The target is a CdiI immunity protein domain-containing protein from Acidobacteriota.

Target sequence: MLKRRAAVKKRYGRFFDQVSEILFRNDPIGINFEDNTDEYEPEVETILPRLSECNSHEDVLLVVHEEFRKWFNGDAGPRTNYTRISQEIWDAWQRSELKSKTWQ

Starting minibinder sequence: NENMTPEEIEEMKEDLIVEIPLEIEKLEVLIKQLKEMLKSGKSSKEEIIKQIIKIIHKSIRLIKLIIEYLKLN

Computed backbone of the complex, before any changes:
């Protein structure tokens, strides 16, 4: 496992895997094949640290779309492709104990 | 990036050296699938175009990883 990804996984625990599953299942870039379930872990890695700054699902939508655009630019597609993804992430974030913790 | 220690830079380089070959392997699978789709003749024009787009998107990810490695020297 990549060292930088391992650090984020340690910090966010099971929440990392929950977000990875959401992205893989929705496959917004259309690059999933067979069982490459780790495909979107690069995006999870950069999305999770930004969630503590989010105050709404709309904030999550902007963060998620921005991180995908960093990889794919225009091929990330319109922001509306990420509405369901961002809602699922926001709901999971609100249910997590991580939202109430101080992160450094 | 500008705040990274020499050890952090080396760890990132080591990660990229592992990650880039893995992404190449994934891209090779997608290309093999495209070759099989074309040989069999059973795939629709739309299915072939979607596979090509998938290859392009995986290539974008690979290219960005290589660029990041080169930036770290």
């Amino acid at each position: 496992m990549l060292k930088r990804r391992a650090a984020v996984k340690k910090r966010y625990g099971r929440f990392f895997d929950q977000v990875s599953e959401i992205l893989f299942r929705n496959d917004p870039i259309g690059i999933n094949f067979e069982d490459n379930t780790d495909e979107y872990e690069p995006e999870v890695e950069t999305i999770l640290p930004r969630l503590s700054e989010c105050n709404s699902h709309e904030d999550v939508l902007l963060v998620v779309h921005e991180e995908f655009r960093k990889w794919f630019n225009g091929d990330a597609g319109p922001r509306t492709n990420y509405t369901r993804i961002s809602q699922e992430i926001w709901d999971a974030w609100q249910r997590s104990e991580l939202k109430s913790k101080t992160w450094q | 990036n500008e705040n990274m220690t020499p050890e952090e830079i080396e760890e990132m380089k080591e990660d990229l050296i592992v990650e880039i070959p893995l992404e190449i392997e994934k891209l090779e699978v997608l290309i093999k699938q495209l070759k099989e789709m074309l040989k069999s003749g059973k795939s629709s024009k739309e299915e072939i175009i979607k596979q090509i787009i998938k290859i392009i998107h995986k290539s974008i990810r690979l290219i960005k990883l290589i660029i990041e490695y080169l930036k770290l020297n």

All structures and binding changes described here come from a computational model that assesses predicted interfaces, and none has been measured.

The first step substitutes Asp15Glu and Arg61Glu in the binder, and predicted binding is much weaker. In the parent, here the starting design, Asp15 on helix 1 hydrogen-bonds to the backbone of the target's Lys3 and Arg4 and forms a salt bridge with Arg4. Arg61, on helix 2, pairs with target Glu39 and Glu43 while lying against Pro42, Trp71 and Phe72. The variant has no reliable placement, but reversing the charge beside two glutamates would be expected to repel them.

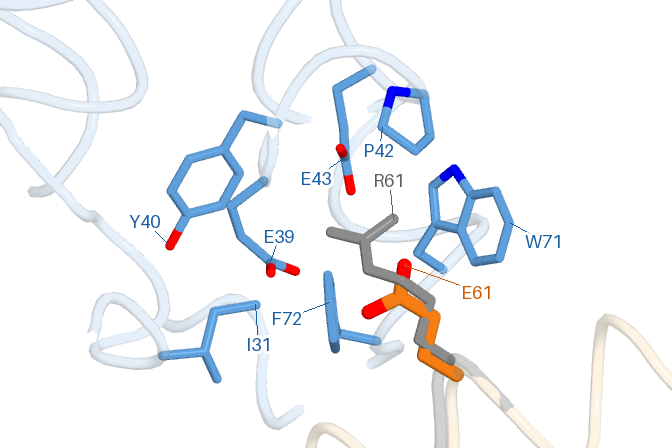
Arg61Glu overlaid on the parent's pose near target Glu39, Glu43 and Trp71, with the old side chain gray, the new one orange and target residues blue. In every panel, a dashed line is a polar contact in that particular model; the description keeps to bonds found in a majority of the models.

With Met12Glu and Ile60Thr, predicted affinity is higher, and this variant becomes the parent. Met12 had no consistent partner, whereas Glu12 lies against the target's Arg4 and forms a salt bridge with it. Thr60 keeps the contact isoleucine made with target Phe72, and binder Lys54 loses its contact with Gly30. The new ion pair is the likeliest source of the gain, though the two substitutions are not tested apart.

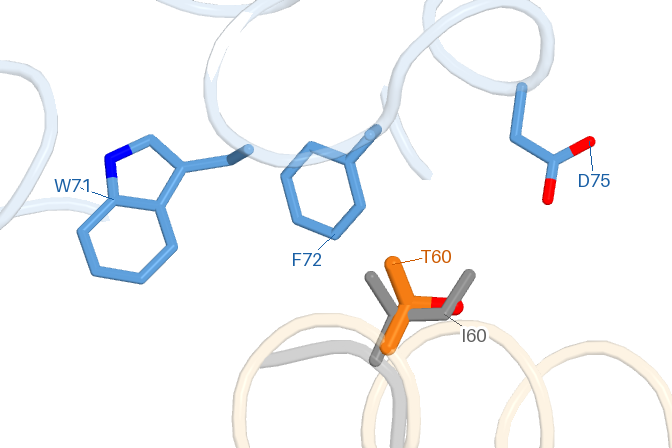
Ile60Thr with target Trp71, Phe72 and Asp75.

Asp15Ser with Arg61Met is predicted to diminish binding greatly, so the parent stays. The model cannot place this variant with confidence. Serine lacks the charge that Asp15 presents to the target's Arg4, and methionine, though long enough to lie along Trp71, cannot pair with the target's glutamates.

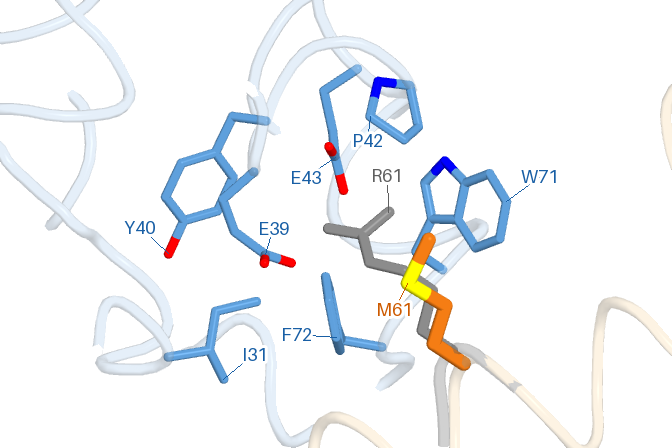
Arg61Met overlaid on the parent's pose near target Glu39, Glu43 and Trp71.

Next come Gln33His and Lys64Ile, which lower predicted affinity and are dropped. Binder Gln33 only grazed the target's Phe33, and histidine finds no regular partner. Ile64 rests on target Trp71 as lysine did. The contacts change too little to explain the loss.

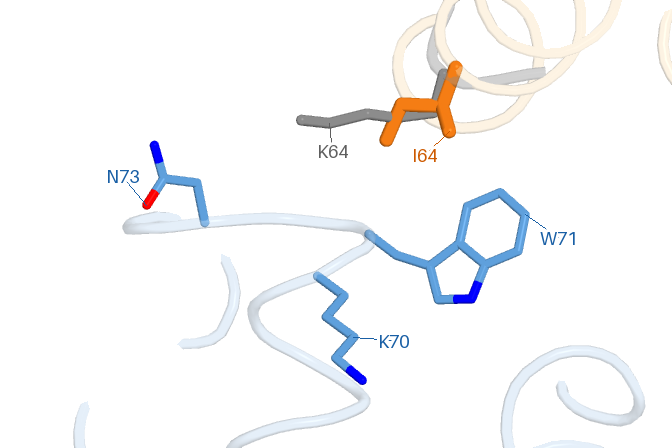
Lys64Ile with target Lys70, Trp71 and Asn73.

Predicted binding is stronger with Lys58Arg and Glu68Asp, and both are carried forward. Lys58 formed a salt bridge with the target's Glu39. Arginine preserves it, and also lies against Ile31 and hydrogen-bonds to its backbone, so the broader guanidinium group seems able to serve two partners on this loop. Nearby, binder Arg61 gains a hydrogen bond to the Glu39 backbone, Lys26 leaves Asp38 for Glu39, and His57 trades packing against Ile31 and Asp75 for Phe72. Position 68 has no persistent target contact in either form, which points to Arg58 without isolating it.

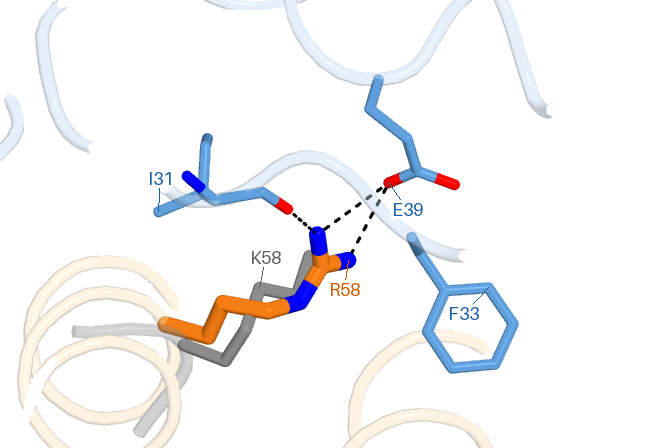
Lys58Arg with target Ile31, Phe33 and Glu39.

The pair Asp15Gly and Arg61Leu gives far lower predicted affinity and is discarded. The binder adopts a different pose, in which Gly15 merely brushes the target's Met1 and Leu2, and Leu61 retains only Trp71 from arginine's partners. Neither side chain can make its predecessor's hydrogen bonds or salt bridge, which may be why the helices shift.

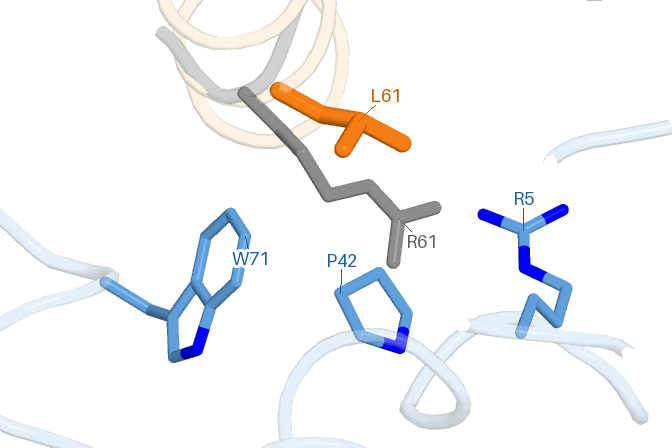
Arg61Leu with target Arg5, Pro42 and Trp71, the parent overlaid on the variant's pose.

Glu11Asn and His57Pro are predicted to diminish binding sharply, and neither is kept. Asn11 stays against the target's Lys3 and adds a hydrogen bond to it. Pro57 touches target Ile29, Ile31 and Phe72, but cannot make histidine's hydrogen bonds to the Ile29 backbone and Asp75. Binder Lys26 also stops packing against Phe33 and Glu39. Proline has no backbone NH to offer its helix, so strain in helix 2 is a plausible cause.

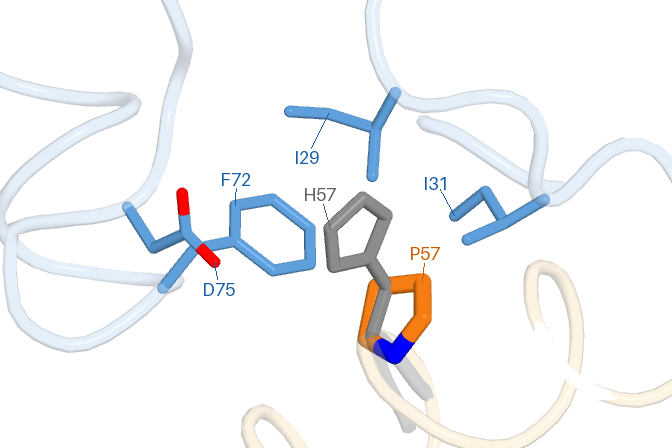
His57Pro with target Ile29, Ile31, Phe72 and Asp75.

For Glu11Trp with Arg61Tyr, predicted binding is weaker, and the parent is retained. The pose changes, and Trp11 has no lasting contact where glutamate lay against the target's Lys3. Tyr61 sits against Pro42, Glu45 and Trp71 and hydrogen-bonds to Glu45, but arginine's links to Glu39 and Glu43 are gone. A ring with a hydroxyl may replace some of arginine's packing and hydrogen bonding, though not its charge.

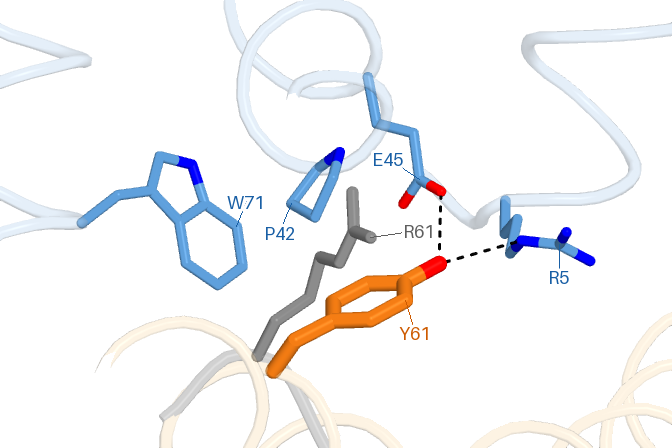
Arg61Tyr with target Pro42, Glu45 and Trp71, the parent overlaid on the variant's pose.

Predicted affinity is much lower with Asp15Gln and Val29Tyr, which are set aside. No dependable pose emerges. Glutamine is neutral and longer than the aspartate that fits against the backbone of the target's Lys3 and Arg4, while tyrosine demands much more room than valine beside target Phe33. Either could disturb helix 1's placement.

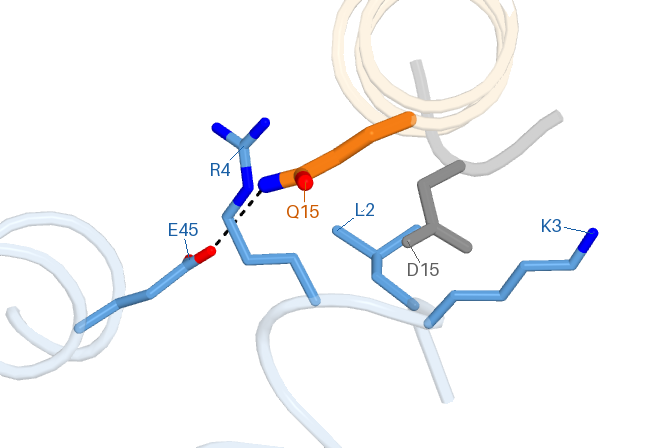
Asp15Gln with target Leu2, Lys3, Arg4 and Glu45.

The step that introduces Glu12Asp and Lys26Leu gives far weaker predicted binding and is not adopted. In an altered pose, Asp12 only skims the target's Arg4 and Arg5, without glutamate's salt bridge. Lys26 had lain against target Phe33 and paired with Glu39, and leucine holds on to neither. Lysine probably suits this spot because it combines a hydrocarbon stem for the ring with a charged tip for the acid.

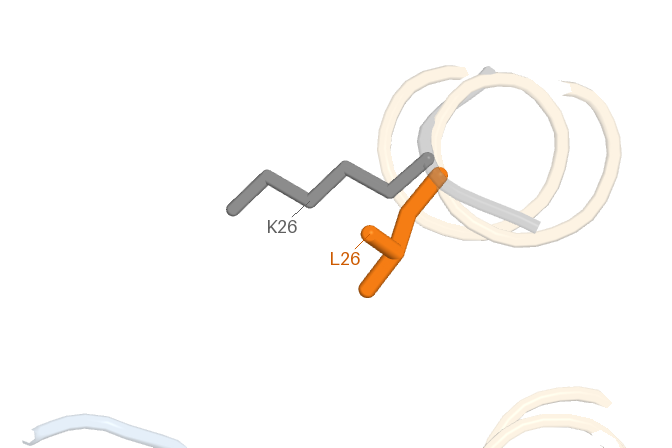
Lys26Leu, with the parent overlaid on the variant's pose and no target residue close enough to draw.

Val18Tyr together with Lys54Thr makes predicted affinity much lower, leaving the parent in place. Tyr18 contacts the target's Leu2, as valine did. Thr54 still touches Ile31, but its hydrogen bond goes to the backbone of Gly30 instead of Asn32, and binder Arg61 loses its packing against Glu43. These modest shifts do not readily account for so large a drop.

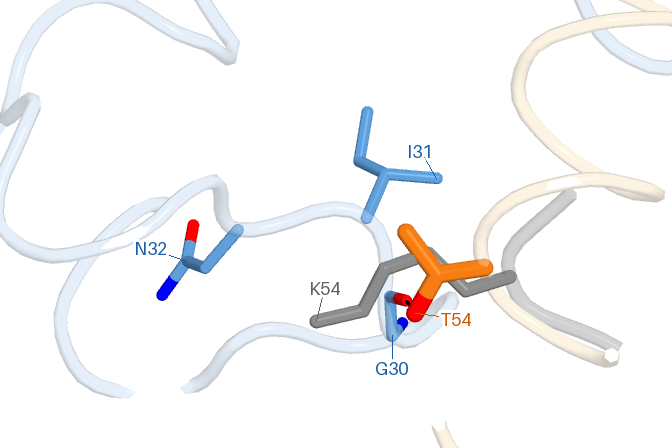
Lys54Thr with target Gly30, Ile31 and Asn32.

Combining Glu14Gln and His57Arg is predicted to diminish binding severely, and the pair is dropped. The model finds no convincing arrangement for the complex. Glutamine removes the charge that paired Glu14 with the target's Lys3. Arginine might complement target Asp75, but it could be too long and too polar for histidine's place against Ile29 and Phe72.

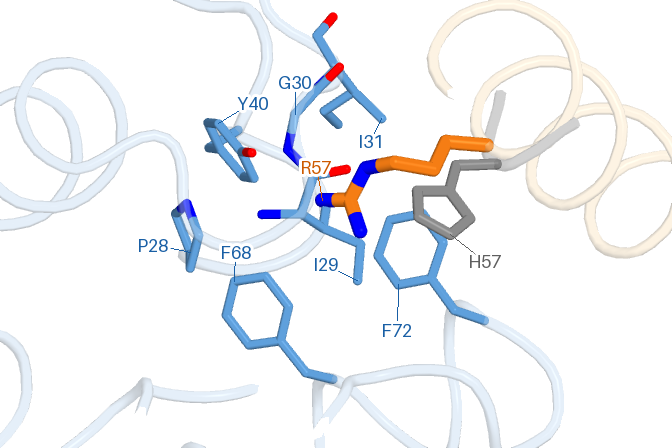
His57Arg overlaid on the parent's pose near target Ile29, Ile31 and Phe72.

With Glu19Met and Arg61Trp, predicted binding is far weaker, so the parent stands. Glu19 had touched the target's Leu2 and formed salt bridges with Arg4 and Arg5, while Arg61 paired with Glu43. The variant's position is uncertain, but these substitutions remove complementary charge from both helices, and larger hydrophobic surfaces apparently do not compensate.

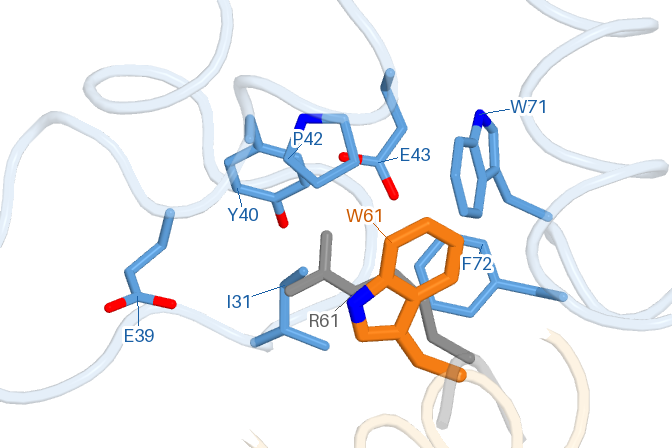
Arg61Trp overlaid on the parent's pose near target Glu43, Trp71 and Phe72.

Lys54Trp and Lys64Met bring much lower predicted affinity and are also left behind. In the parent, Lys54 lies along the target's Ile31 and hydrogen-bonds to the Asn32 backbone, and Lys64 rests against Lys70 and Trp71. With no trustworthy pose, the cause is unclear. A rigid indole may crowd the loop, and the binder gives up two positive charges on the helix facing the target's acidic residues.

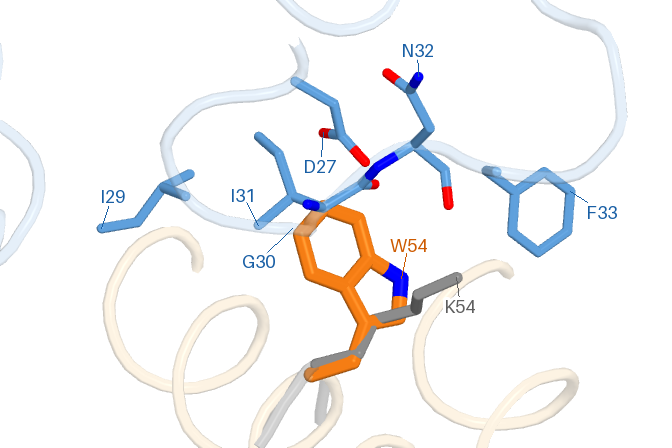
Lys54Trp overlaid on the parent's pose near target Gly30, Ile31 and Asn32.

Asp15Glu returns, now with Glu23Gln, and predicted binding is again much weaker, so neither is kept. The complex cannot be modelled with confidence. Binder Glu23 sits close to the like-charged target Glu39, so neutralizing it should, if anything, ease repulsion. Suspicion therefore falls on Glu15, which keeps the charge but whose extra methylene may misplace the carboxylate against the backbone of Lys3 and Arg4.

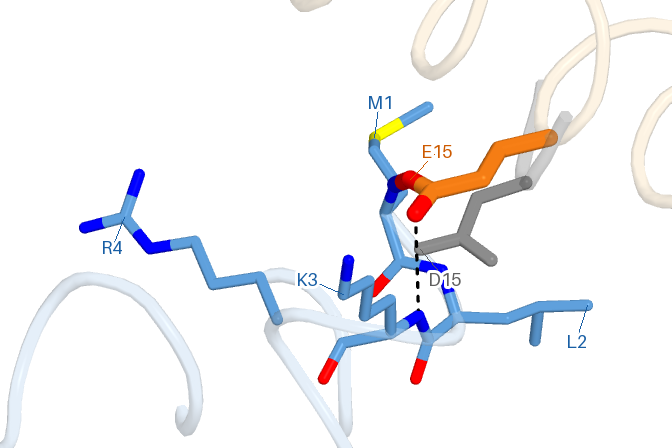
Asp15Glu with target Met1, Leu2, Lys3 and Arg4.

Glu12Tyr with His57Met is predicted to boost binding greatly, and the variant takes over as parent. Tyr12 gives up the salt bridge with the target's Arg4 and packs against it instead, as aromatic rings often do with arginine. Binder Glu8 now supplies a salt bridge to Arg4, and Glu11 also contacts it. Met57 loses histidine's hydrogen bonds but lies against target Ile29, Phe72 and Asp75. A flexible, nonpolar side chain may fit this largely hydrophobic patch better, although either substitution could drive the gain.

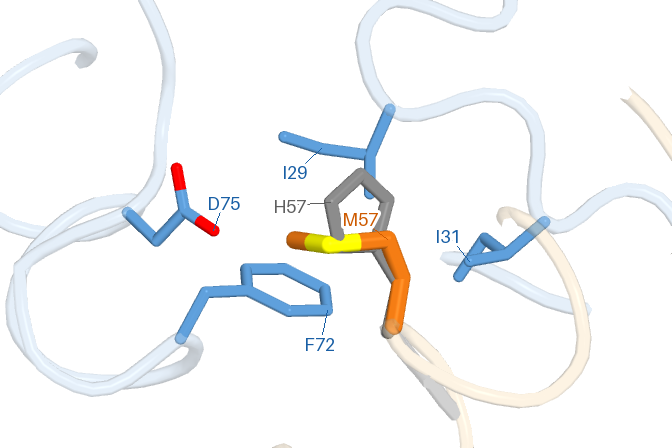
His57Met with target Ile29, Ile31, Phe72 and Asp75.

Against this parent, Gln33Arg and Lys54Asn give lower predicted affinity and are not retained. Arg33 turns a glancing contact with the target's Glu34 into a salt bridge, and Asn54 keeps both the Ile31 contact and the hydrogen bond to the Asn32 backbone. However, binder Asp15 now lies near the like-charged target Glu45. That repulsion or the loss of Lys54's charge might outweigh the new ion pair, but the contacts do not settle it.

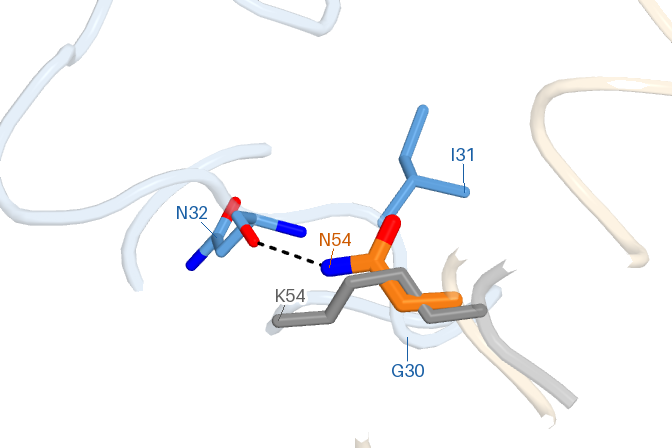
Lys54Asn with target Gly30, Ile31 and Asn32.

The best design is therefore the parent established by Glu12Tyr and His57Met. Relative to the start it carries Met12Tyr, His57Met, Lys58Arg, Ile60Thr and Glu68Asp. Its predicted binding is much stronger, and its interface is modelled with confidence.

Final sequence: NENMTPEEIEEYKEDLIVEIPLEIEKLEVLIKQLKEMLKSGKSSKEEIIKQIIKIIMRSTRLIKLIIDYLKLN

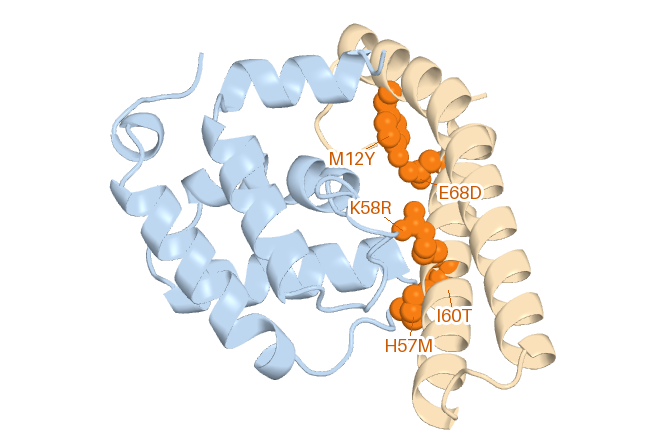
The final complex, with the target pale blue, the binder pale orange and side chains that differ from the start as orange spheres.

The predictions favor an acidic helix 1 against the target's basic N-terminus. Binder Asp15 hydrogen-bonds to the backbone of target residues 3 to 5, with glutamates at 8, 11, 14 and 19 pairing with Lys3, Arg4 and Arg5. Tyr12 packs against Arg4, and Val18 against Leu2. Farther along, Val29 and Leu30 cover target Phe33, while Lys26 reaches both that ring and Glu39.

On helix 2, they favor long, basic side chains that can both pack and make polar contacts: Lys54 and Arg58 along the target's Ile31 loop, Arg58 also at Glu39, and Arg61 between Glu43 and Trp71. Met57 suits the patch around target Ile29 and Phe72, with Thr60, Lys64 and Leu65 completing the cover of Phe72 and Trp71.

The substitutions to avoid are above all those at binder Asp15 and Arg61, and also those at Lys54, since every variant altering these has lower predicted affinity. The same holds for variants with proline or arginine at 57, leucine at 26, tyrosine at 18 or 29, or a hydrophobic residue at 64. Because substitutions came in pairs, these preferences are inferences, firmest where several different variants agree.